# Substitutions in a nanobody directed at an IraD/Gp25-like protein

The target is a bacterial IraD/Gp25-like domain-containing protein.

Target sequence: MTTPEHGFGRGWAFPPAPDQDRRLGLRSGPALVRQSILLVLDTEPGERVMRPEFGCPLRRHLMEPNNPTTRAAIARDVDAALRTWEPRIDVGDVDVVPTDDPATVLLTISYTHLRTQTPDGLQVPLTLPGG

Starting nanobody, numbered sequentially along the chain: EVQLVESGGGLVQAGGSLRLSCAASGFTPNPTNNGWYRQAPGKQRVVVASIFGSDSTNYPDSVKGRFTISRDNAKNTVYLQMNSLKPEDTAVYYCAKIVFLGFDSETHWGQGTQVTVSS

Modelled complex:
Amino acid sequence: MTTPEHGFGRGWAFPPAPDQDRRLGLRSGPALVRQSILLVLDTEPGERVMRPEFGCPLRRHLMEPNNPTTRAAIARDVDAALRTWEPRIDVGDVDVVPTDDPATVLLTISYTHLRTQTPDGLQVPLTLPGG
Amino acid sequence: EVQLVESGGGLVQAGGSLRLSCAASGFTPNPTNNGWYRQAPGKQRVVVASIFGSDSTNYPDSVKGRFTISRDNAKNTVYLQMNSLKPEDTAVYYCAKIVFLGFDSETHWGQGTQVTVSS
């Protein structure tokens, strides 16, 4: 990561290379959608010069306490971002649940692929340093 | 060891009903996504019902209003109630459990149960 601050790694625990594989023919449709979801979550609005509204407004939550109100707010922001920026899915459940580590919550996203009606999902750990 | 075991299949007359069950063992009790799929001879396995951890459900148009997925978490069991059955519903029915693997998911399948709808 060439940025001075690894903002993407401060909250979400994404893979080291979040950019999609340029060889699109080597990836399935569900894998491409999953990568797009991760990109939306990894992008703070304002980070893309040509599309400043793109992304998920996560940064305001990172120093908030890990309580039900904060977890619900994160879930709402994720739900809204995915409904806006990933049109290939119907967003189902978006849950932010506590873990055994009080500084870490788990984002769980369930969704349906619109083309096939097939259910899918993913999980992303999120660190809340404000605890 | 992770297992999904379907039961409740059989032969039924058109217009009849069947209730399929899928008992799960060896999985964590965390919220899970479950589905029922079917595969007719020579065709692809296709989804006919899904249920998310919130109990929200999804159905393709071909079965909507006739099929109902439900779950009993105390028994680790998922059900498919099939009403107004038609000969075209004849297939092997599989239950599925979608398990999260971090940024990815894995689908676990049962062995399948035959449903045959006679005209």

All structures and binding outcomes described here are computational predictions, and none comes from an experiment.

## 1. Design p.Asn58Thr

Asn58, in the binder's CDR2, forms a hydrogen bond with target Thr112. If p.Asn58Thr is introduced, the parent sequence is predicted to remain the better binder. Thr58 makes no stable contact, and binder Ser50 and Phe52 lose their packing against target Pro119, although binder Tyr37 gains it. Threonine may be too short to reach the original partner.

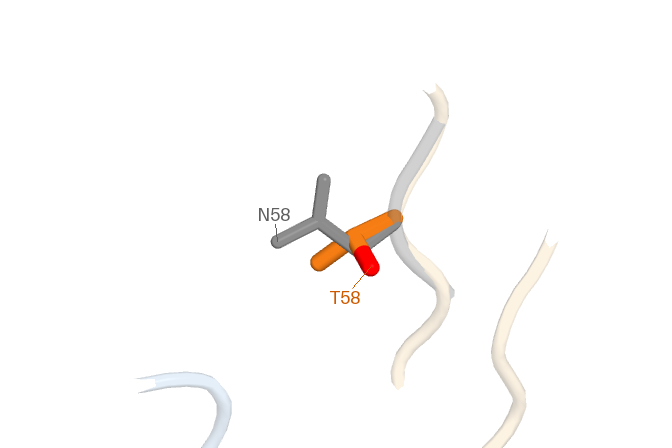
The p.Asn58Thr site, with the old binder overlaid on the new pose: old side chain gray, new orange, and no target residues (blue in other close-ups) near enough to draw. Dashes in these pictures mark polar contacts in a single prediction; some don't hold up in repeat predictions, and the text doesn't count them.

## 2. Design p.Phe100Thr

Phe100, in CDR3, lies against target Thr108, Gly121, Leu122 and Gln123. The affinity of the p.Phe100Thr variant is estimated to be far lower than that of the parent sequence. The complex can no longer be modelled reliably, plausibly because a small polar residue cannot cover the strand surface that the ring buries.

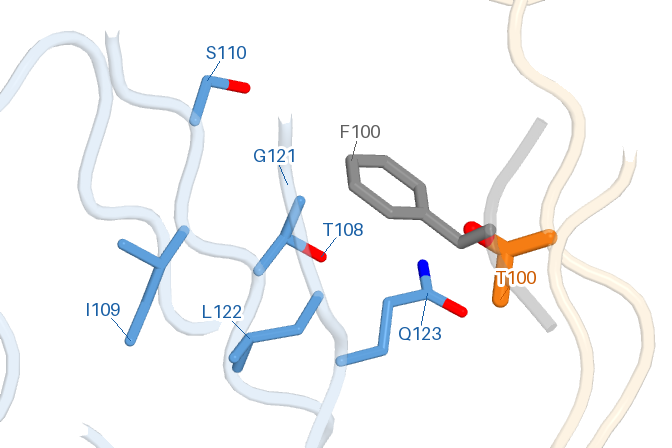
The p.Phe100Thr variant overlaid on the earlier pose, beside target Thr108 to Ser110 and Gly121 to Gln123.

## 3. Design p.Phe52Asn

Phe52, in CDR2, rests on target Gly92, Ser110, Tyr111 and Pro119. The binder with p.Phe52Asn is predicted to underperform the parent sequence by a wide margin, and no dependable binding geometry emerges. Glycine and proline offer good surfaces for a flat nonpolar ring, which a short amide probably cannot replace.

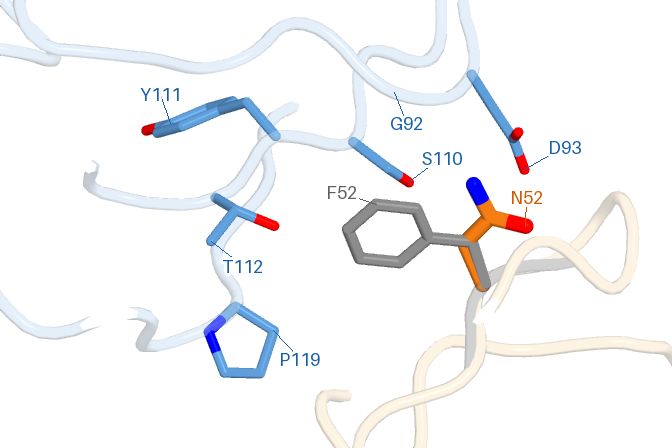
The p.Phe52Asn variant overlaid on the earlier pose, near target Gly92, Ser110, Tyr111 and Pro119.

## 4. Design p.Ser105Asn

Ser105, in CDR3, is hydrogen-bonded to target Asp120. Carrying p.Ser105Asn, the binder is expected to bind about as before. Asn105 keeps that bond and adds another to the backbone of target Gly121, a gain perhaps offset by the cost of stripping water from the amide. The parent sequence is retained.

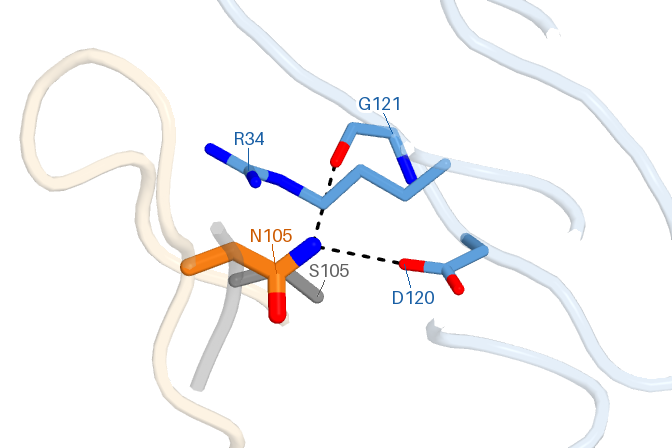
The p.Ser105Asn site with target Arg34, Asp120 and Gly121.

## 5. Design p.Phe52Trp

This substitution enlarges the binder ring that contacts target Gly92, Ser110, Tyr111 and Pro119. If p.Phe52Trp is made, the parent sequence is predicted to be much the better binder. The variant cannot be placed on the target with confidence. Aromatic character alone seems insufficient, and the indole may be too bulky for the site.

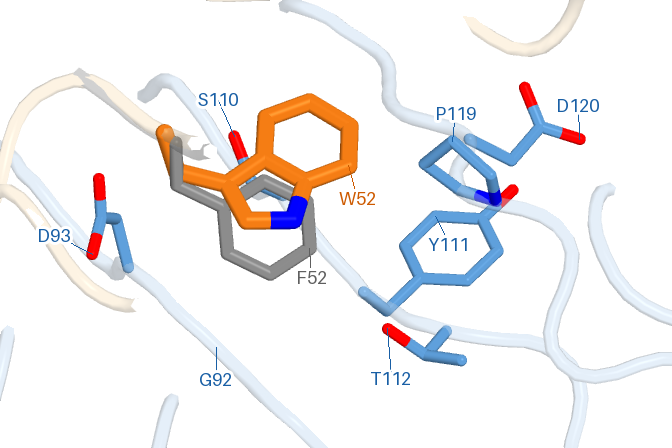
The p.Phe52Trp variant overlaid on the earlier pose, near target Gly92, Ser110, Tyr111, Pro119 and Asp120.

## 6. Design p.Tyr59Arg

Tyr59, in CDR2, only grazes target Gln117. The affinity of the p.Tyr59Arg variant is estimated to fall far below that of the parent sequence, and its placement is uncertain. So marginal a contact does not explain the loss. The tyrosine may instead support the nanobody's own structure around CDR2.

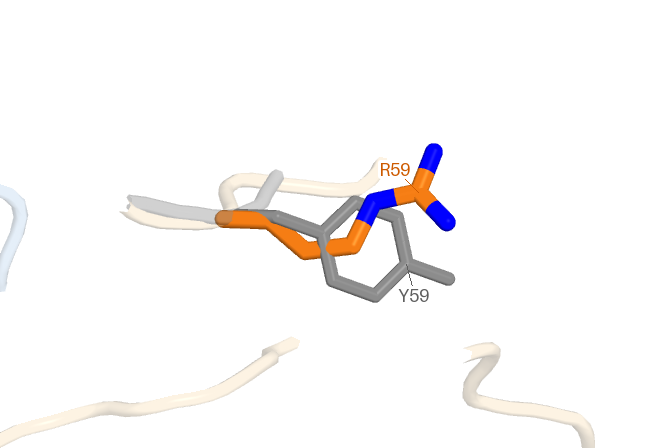
The p.Tyr59Arg variant overlaid on the earlier pose, with no target residue close enough to draw.

## 7. Design p.Phe52Lys

Here a flexible, positively charged chain replaces the binder ring lying on target Gly92, Ser110, Tyr111 and Pro119. The binder with p.Phe52Lys is predicted to fare far worse than the parent sequence. No reliable complex results. Although target Asp93 is nearby, any attraction to it probably fails to repay the lost packing and the partial burial of a charge.

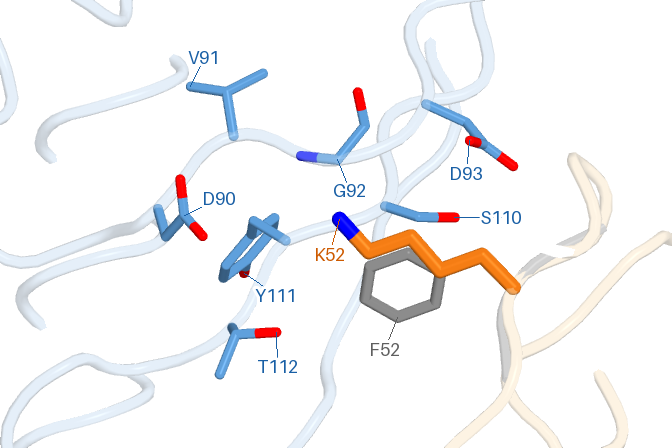
The p.Phe52Lys variant overlaid on the earlier pose, beside target Asp90 to Asp93 and Ser110 to Thr112.

## 8. Design p.Phe52Met

Methionine offers a nonpolar alternative to binder Phe52 at the same patch of target Gly92, Ser110, Tyr111 and Pro119. With p.Phe52Met, the binder is expected to bind less readily than the parent sequence. Met52 contacts target Gly92, Asp93, Ser110 and Tyr111 but misses Pro119. The penalty is milder than for asparagine, tryptophan or lysine, suggesting that a hydrophobic chain of similar size partly replaces the ring.

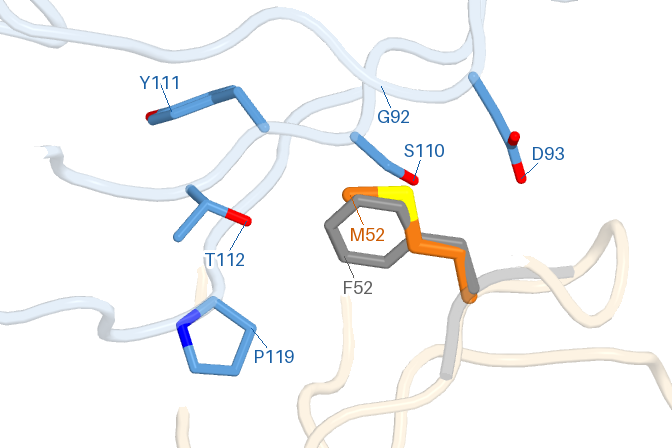
The p.Phe52Met site with target Gly92, Asp93, Ser110, Tyr111 and Pro119.

## 9. Design p.Ser54His

Ser54, in CDR2, hydrogen-bonds to target Asp93 through both backbone and side chain. If p.Ser54His is introduced, the variant is predicted roughly to match the parent sequence, which is kept. His54 preserves the backbone bond, packs against target Asp93 and Asp95, and hydrogen-bonds to Asp95. Exchanging one aspartate partner for another appears to be an even trade.

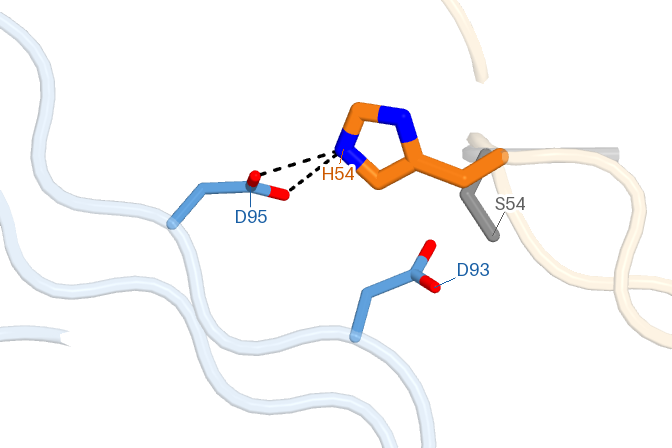
The p.Ser54His site with target Asp93 and Asp95.

## 10. Design p.Phe52His

A smaller, polar ring takes the place of binder Phe52, which touches target Gly92, Ser110, Tyr111 and Pro119. The estimated affinity of the p.Phe52His variant is far lower than that of the parent sequence. Its binding mode is unresolved. Together with the other substitutions here, this suggests that the site needs both the size and the hydrophobicity of phenylalanine.

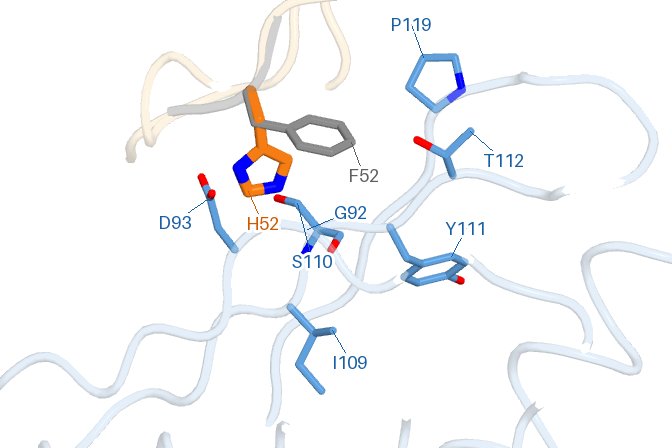
The p.Phe52His variant overlaid on the earlier pose, near target Gly92, Ser110, Tyr111 and Pro119.

## 11. Design p.Phe103Asn

Phe103, in CDR3, nestles against target Ala13, Phe14, Pro15, Leu38 and Val124, while its backbone hydrogen-bonds to target Arg34. The binder with p.Phe103Asn is predicted to underperform the parent sequence severely. Asn103 keeps only the backbone bond, and the nanobody shifts on the target. Asparagine is probably too short and polar to engage this hydrophobic cluster.

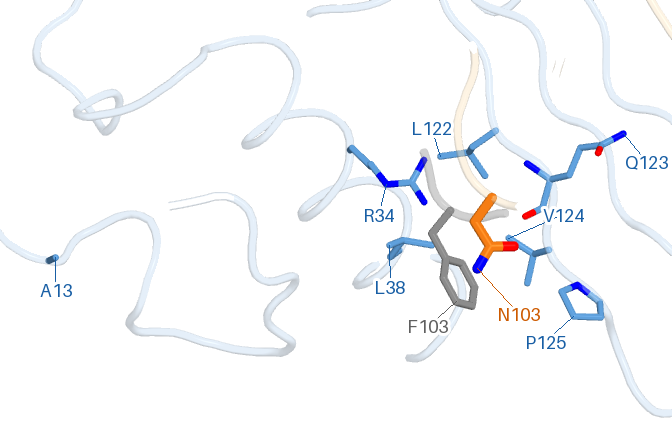
The p.Phe103Asn site with target Ala13, Arg34, Leu38 and Val124.

## 12. Design p.Asp55Gly

Asp55, in CDR2, has no persistent contact with the target. With p.Asp55Gly, the binder is expected to bind more readily, and this design becomes the parent sequence.

Gly55 also lacks a stable contact, so the effect seems indirect. Binder Tyr37 gains packing with target Pro119, and binder Gln44 reaches target Gln117 and the Arg115 backbone. Meanwhile, binder Val47, Ser50 and Phe52 lose contact with target Gln117, Pro119 and Tyr111, respectively. Glycine may ease the CDR2 turn, or removing the charge may lessen repulsion from target Asp93 and Asp95.

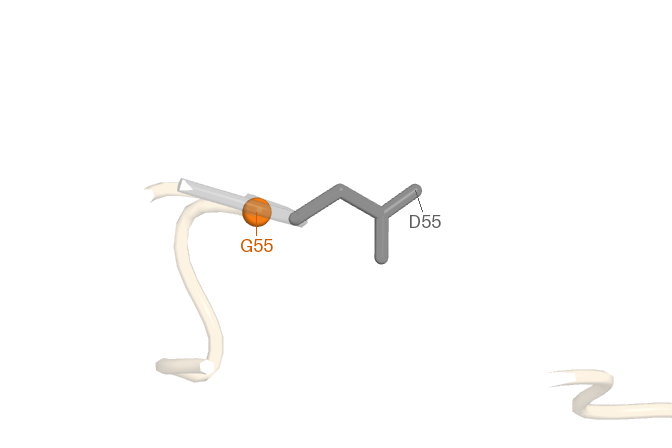
The p.Asp55Gly site, with the old binder overlaid on the new pose and no target residue close enough to draw.

## 13. Design p.Ser54Asn

In the new parent sequence, Ser54 hydrogen-bonds to target Asp93 and lies against Asp95. If p.Ser54Asn is added, the parent sequence is predicted to stay the better binder. Asn54 packs against target Asp93 and makes a backbone bond to it, but its side chain bonds to the target Gly92 backbone. The pose moves, reversing the contact changes elsewhere that accompany p.Asp55Gly. Unlike serine and histidine, this side chain bonds to neither aspartate, which may account for the loss.

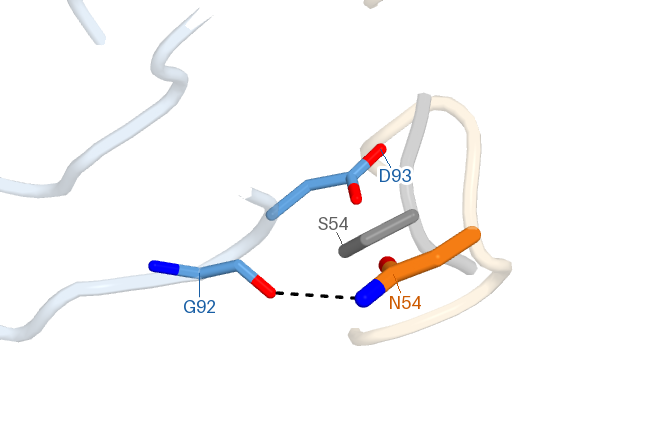
The p.Ser54Asn site with target Gly92 and Asp93, the old binder overlaid on the new pose.

## 14. Design p.Gly102Ile

Gly102, in CDR3, shares a main-chain hydrogen bond with target Gln123. The affinity of the p.Gly102Ile variant is estimated to exceed that of the parent sequence, and the substitution is carried forward.

Ile102 gives up that bond and packs against target Gln123 and Pro125 as the nanobody repositions. Binder Pro31 meets target Thr108, binder Asn33 bonds to the target Asp120 backbone, and binder Val47 regains target Gln117, while the contacts recently acquired by Tyr37 and Gln44 lapse. The added nonpolar surface probably helps, though its effect cannot be separated from the rearrangement.

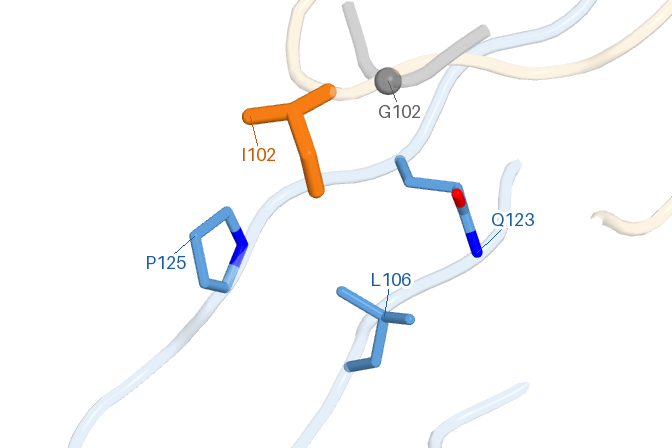
The p.Gly102Ile site with target Leu106, Gln123 and Pro125.

## 15. Design p.Asn33Ala

Asn33, in CDR1, now hydrogen-bonds to the backbone of target Asp120. The binder with p.Asn33Ala is predicted to outbind the parent sequence and so replaces it. Ala33 merely brushes target Pro119. Elsewhere, binder Asn30 and Asn58 gain hydrogen bonds to target Gln123 and Gln117, respectively, and binder Phe100 exchanges target Gln123 for Asp120. A smaller residue may let the neighbouring loops settle while avoiding the burial of an amide.

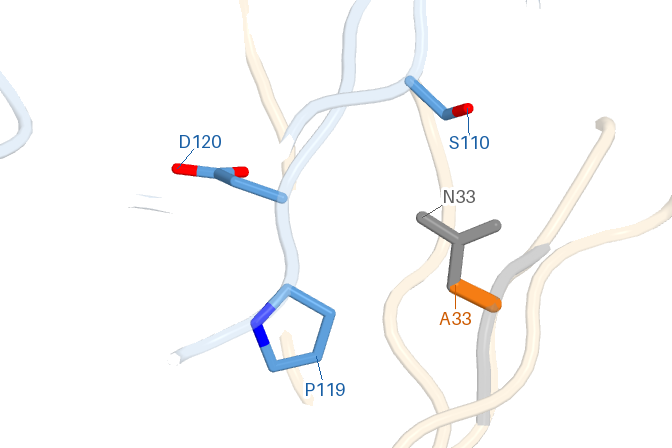
The p.Asn33Ala site with target Ser110, Pro119 and Asp120.

## 16. Design p.Leu101Thr

Leu101, in CDR3, pairs its backbone with that of target Gln123. Carrying p.Leu101Thr, the binder is expected to bind much as before, and leucine is retained. Thr101 keeps the pairing, which suggests that the main chain matters most here. Binder Asp104 gains packing against target Arg34, while the new hydrogen bonds from binder Asn30 and Asn58 disappear.

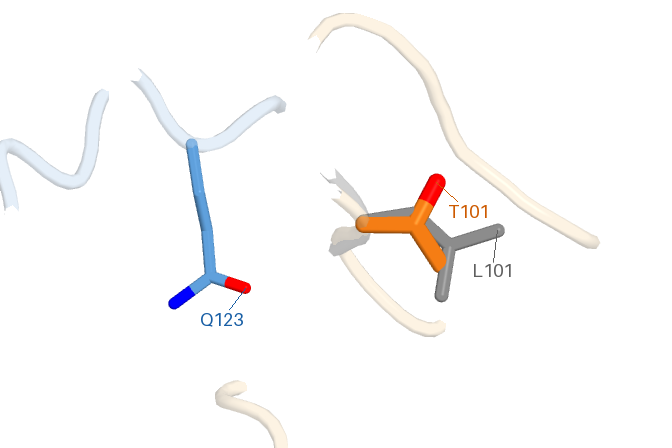
The p.Leu101Thr site with target Gln123.

## 17. Design p.Phe103Gln

Binder Phe103 now contacts target Leu38, Val124 and Pro125 and shares a main-chain hydrogen bond with Gln123. If p.Phe103Gln is made, the variant is predicted to be about level with the parent sequence, which stands. Gln103 retains the backbone bond and the packing against target Leu38. The contrast with p.Phe103Asn may reflect glutamine's longer reach or a pose that now depends less on the ring, since the two substitutions enter different backgrounds.

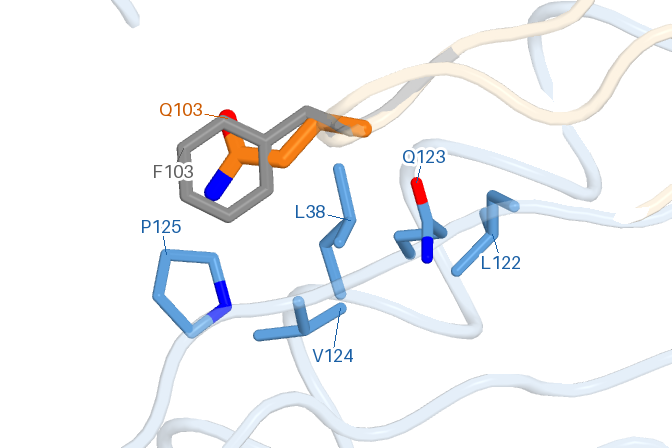
The p.Phe103Gln site with target Leu38 and Leu122 to Pro125.

## 18. Design p.Ser50Thr

Ser50, in CDR2, sits against target Pro119. The affinity of the p.Ser50Thr variant is estimated to be close to that of the parent sequence, so serine stays. Thr50 keeps the contact. Binder Phe103 gains target Pro15, whereas binder Phe52 loses target Gly92 and binder Ser54 loses its backbone bond to target Asp93. The extra methyl group seems to be accommodated without net benefit.

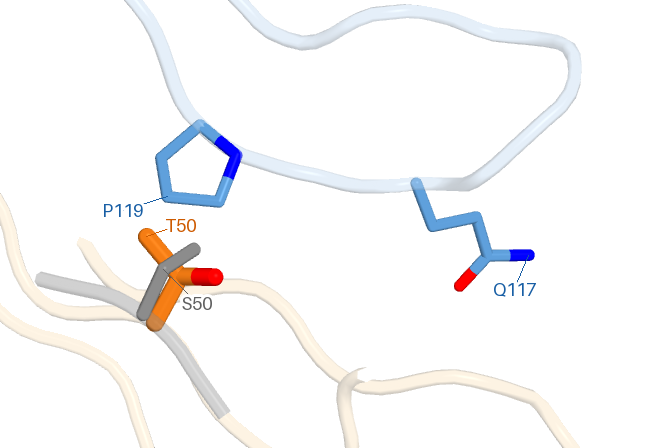
The p.Ser50Thr site with target Gln117 and Pro119.

## What the predictions favor

The best design overall combines p.Asp55Gly, p.Gly102Ile and p.Asn33Ala. It is predicted to bind far better than the starting nanobody, and its interface is modelled with confidence.

Final sequence: EVQLVESGGGLVQAGGSLRLSCAASGFTPNPTANGWYRQAPGKQRVVVASIFGSGSTNYPDSVKGRFTISRDNAKNTVYLQMNSLKPEDTAVYYCAKIVFLIFDSETHWGQGTQVTVSS

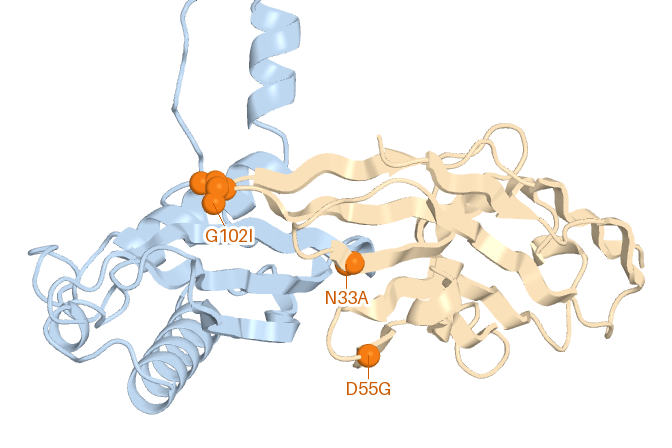
The whole final complex, with the target pale blue, the binder pale orange and the side chains that differ from the start as orange spheres.

The predictions favor a binder anchored by two phenyl rings: Phe52 on target Gly92, Ser110, Tyr111 and Pro119, and Phe100 across the target strands bearing Thr108 and Gly121. In CDR3, they favor backbone pairing of positions 101 and 103 with target Gln123, and a hydrophobic isoleucine at 102 against target Pro125. Small residues are preferred at binder positions 33 and 55, and position 54 does best with a side chain that hydrogen-bonds to a target aspartate. Binder Asp104 forms a salt bridge with target Arg34, although its contribution is untested.

Binder positions 50, 101 and 105 each tolerate the polar replacement tried, and position 103 accepts glutamine in the final background. The predictions argue against replacing Phe52, placing a short polar residue at 100 or 103, or introducing asparagine at 54, threonine at 58 or arginine at 59.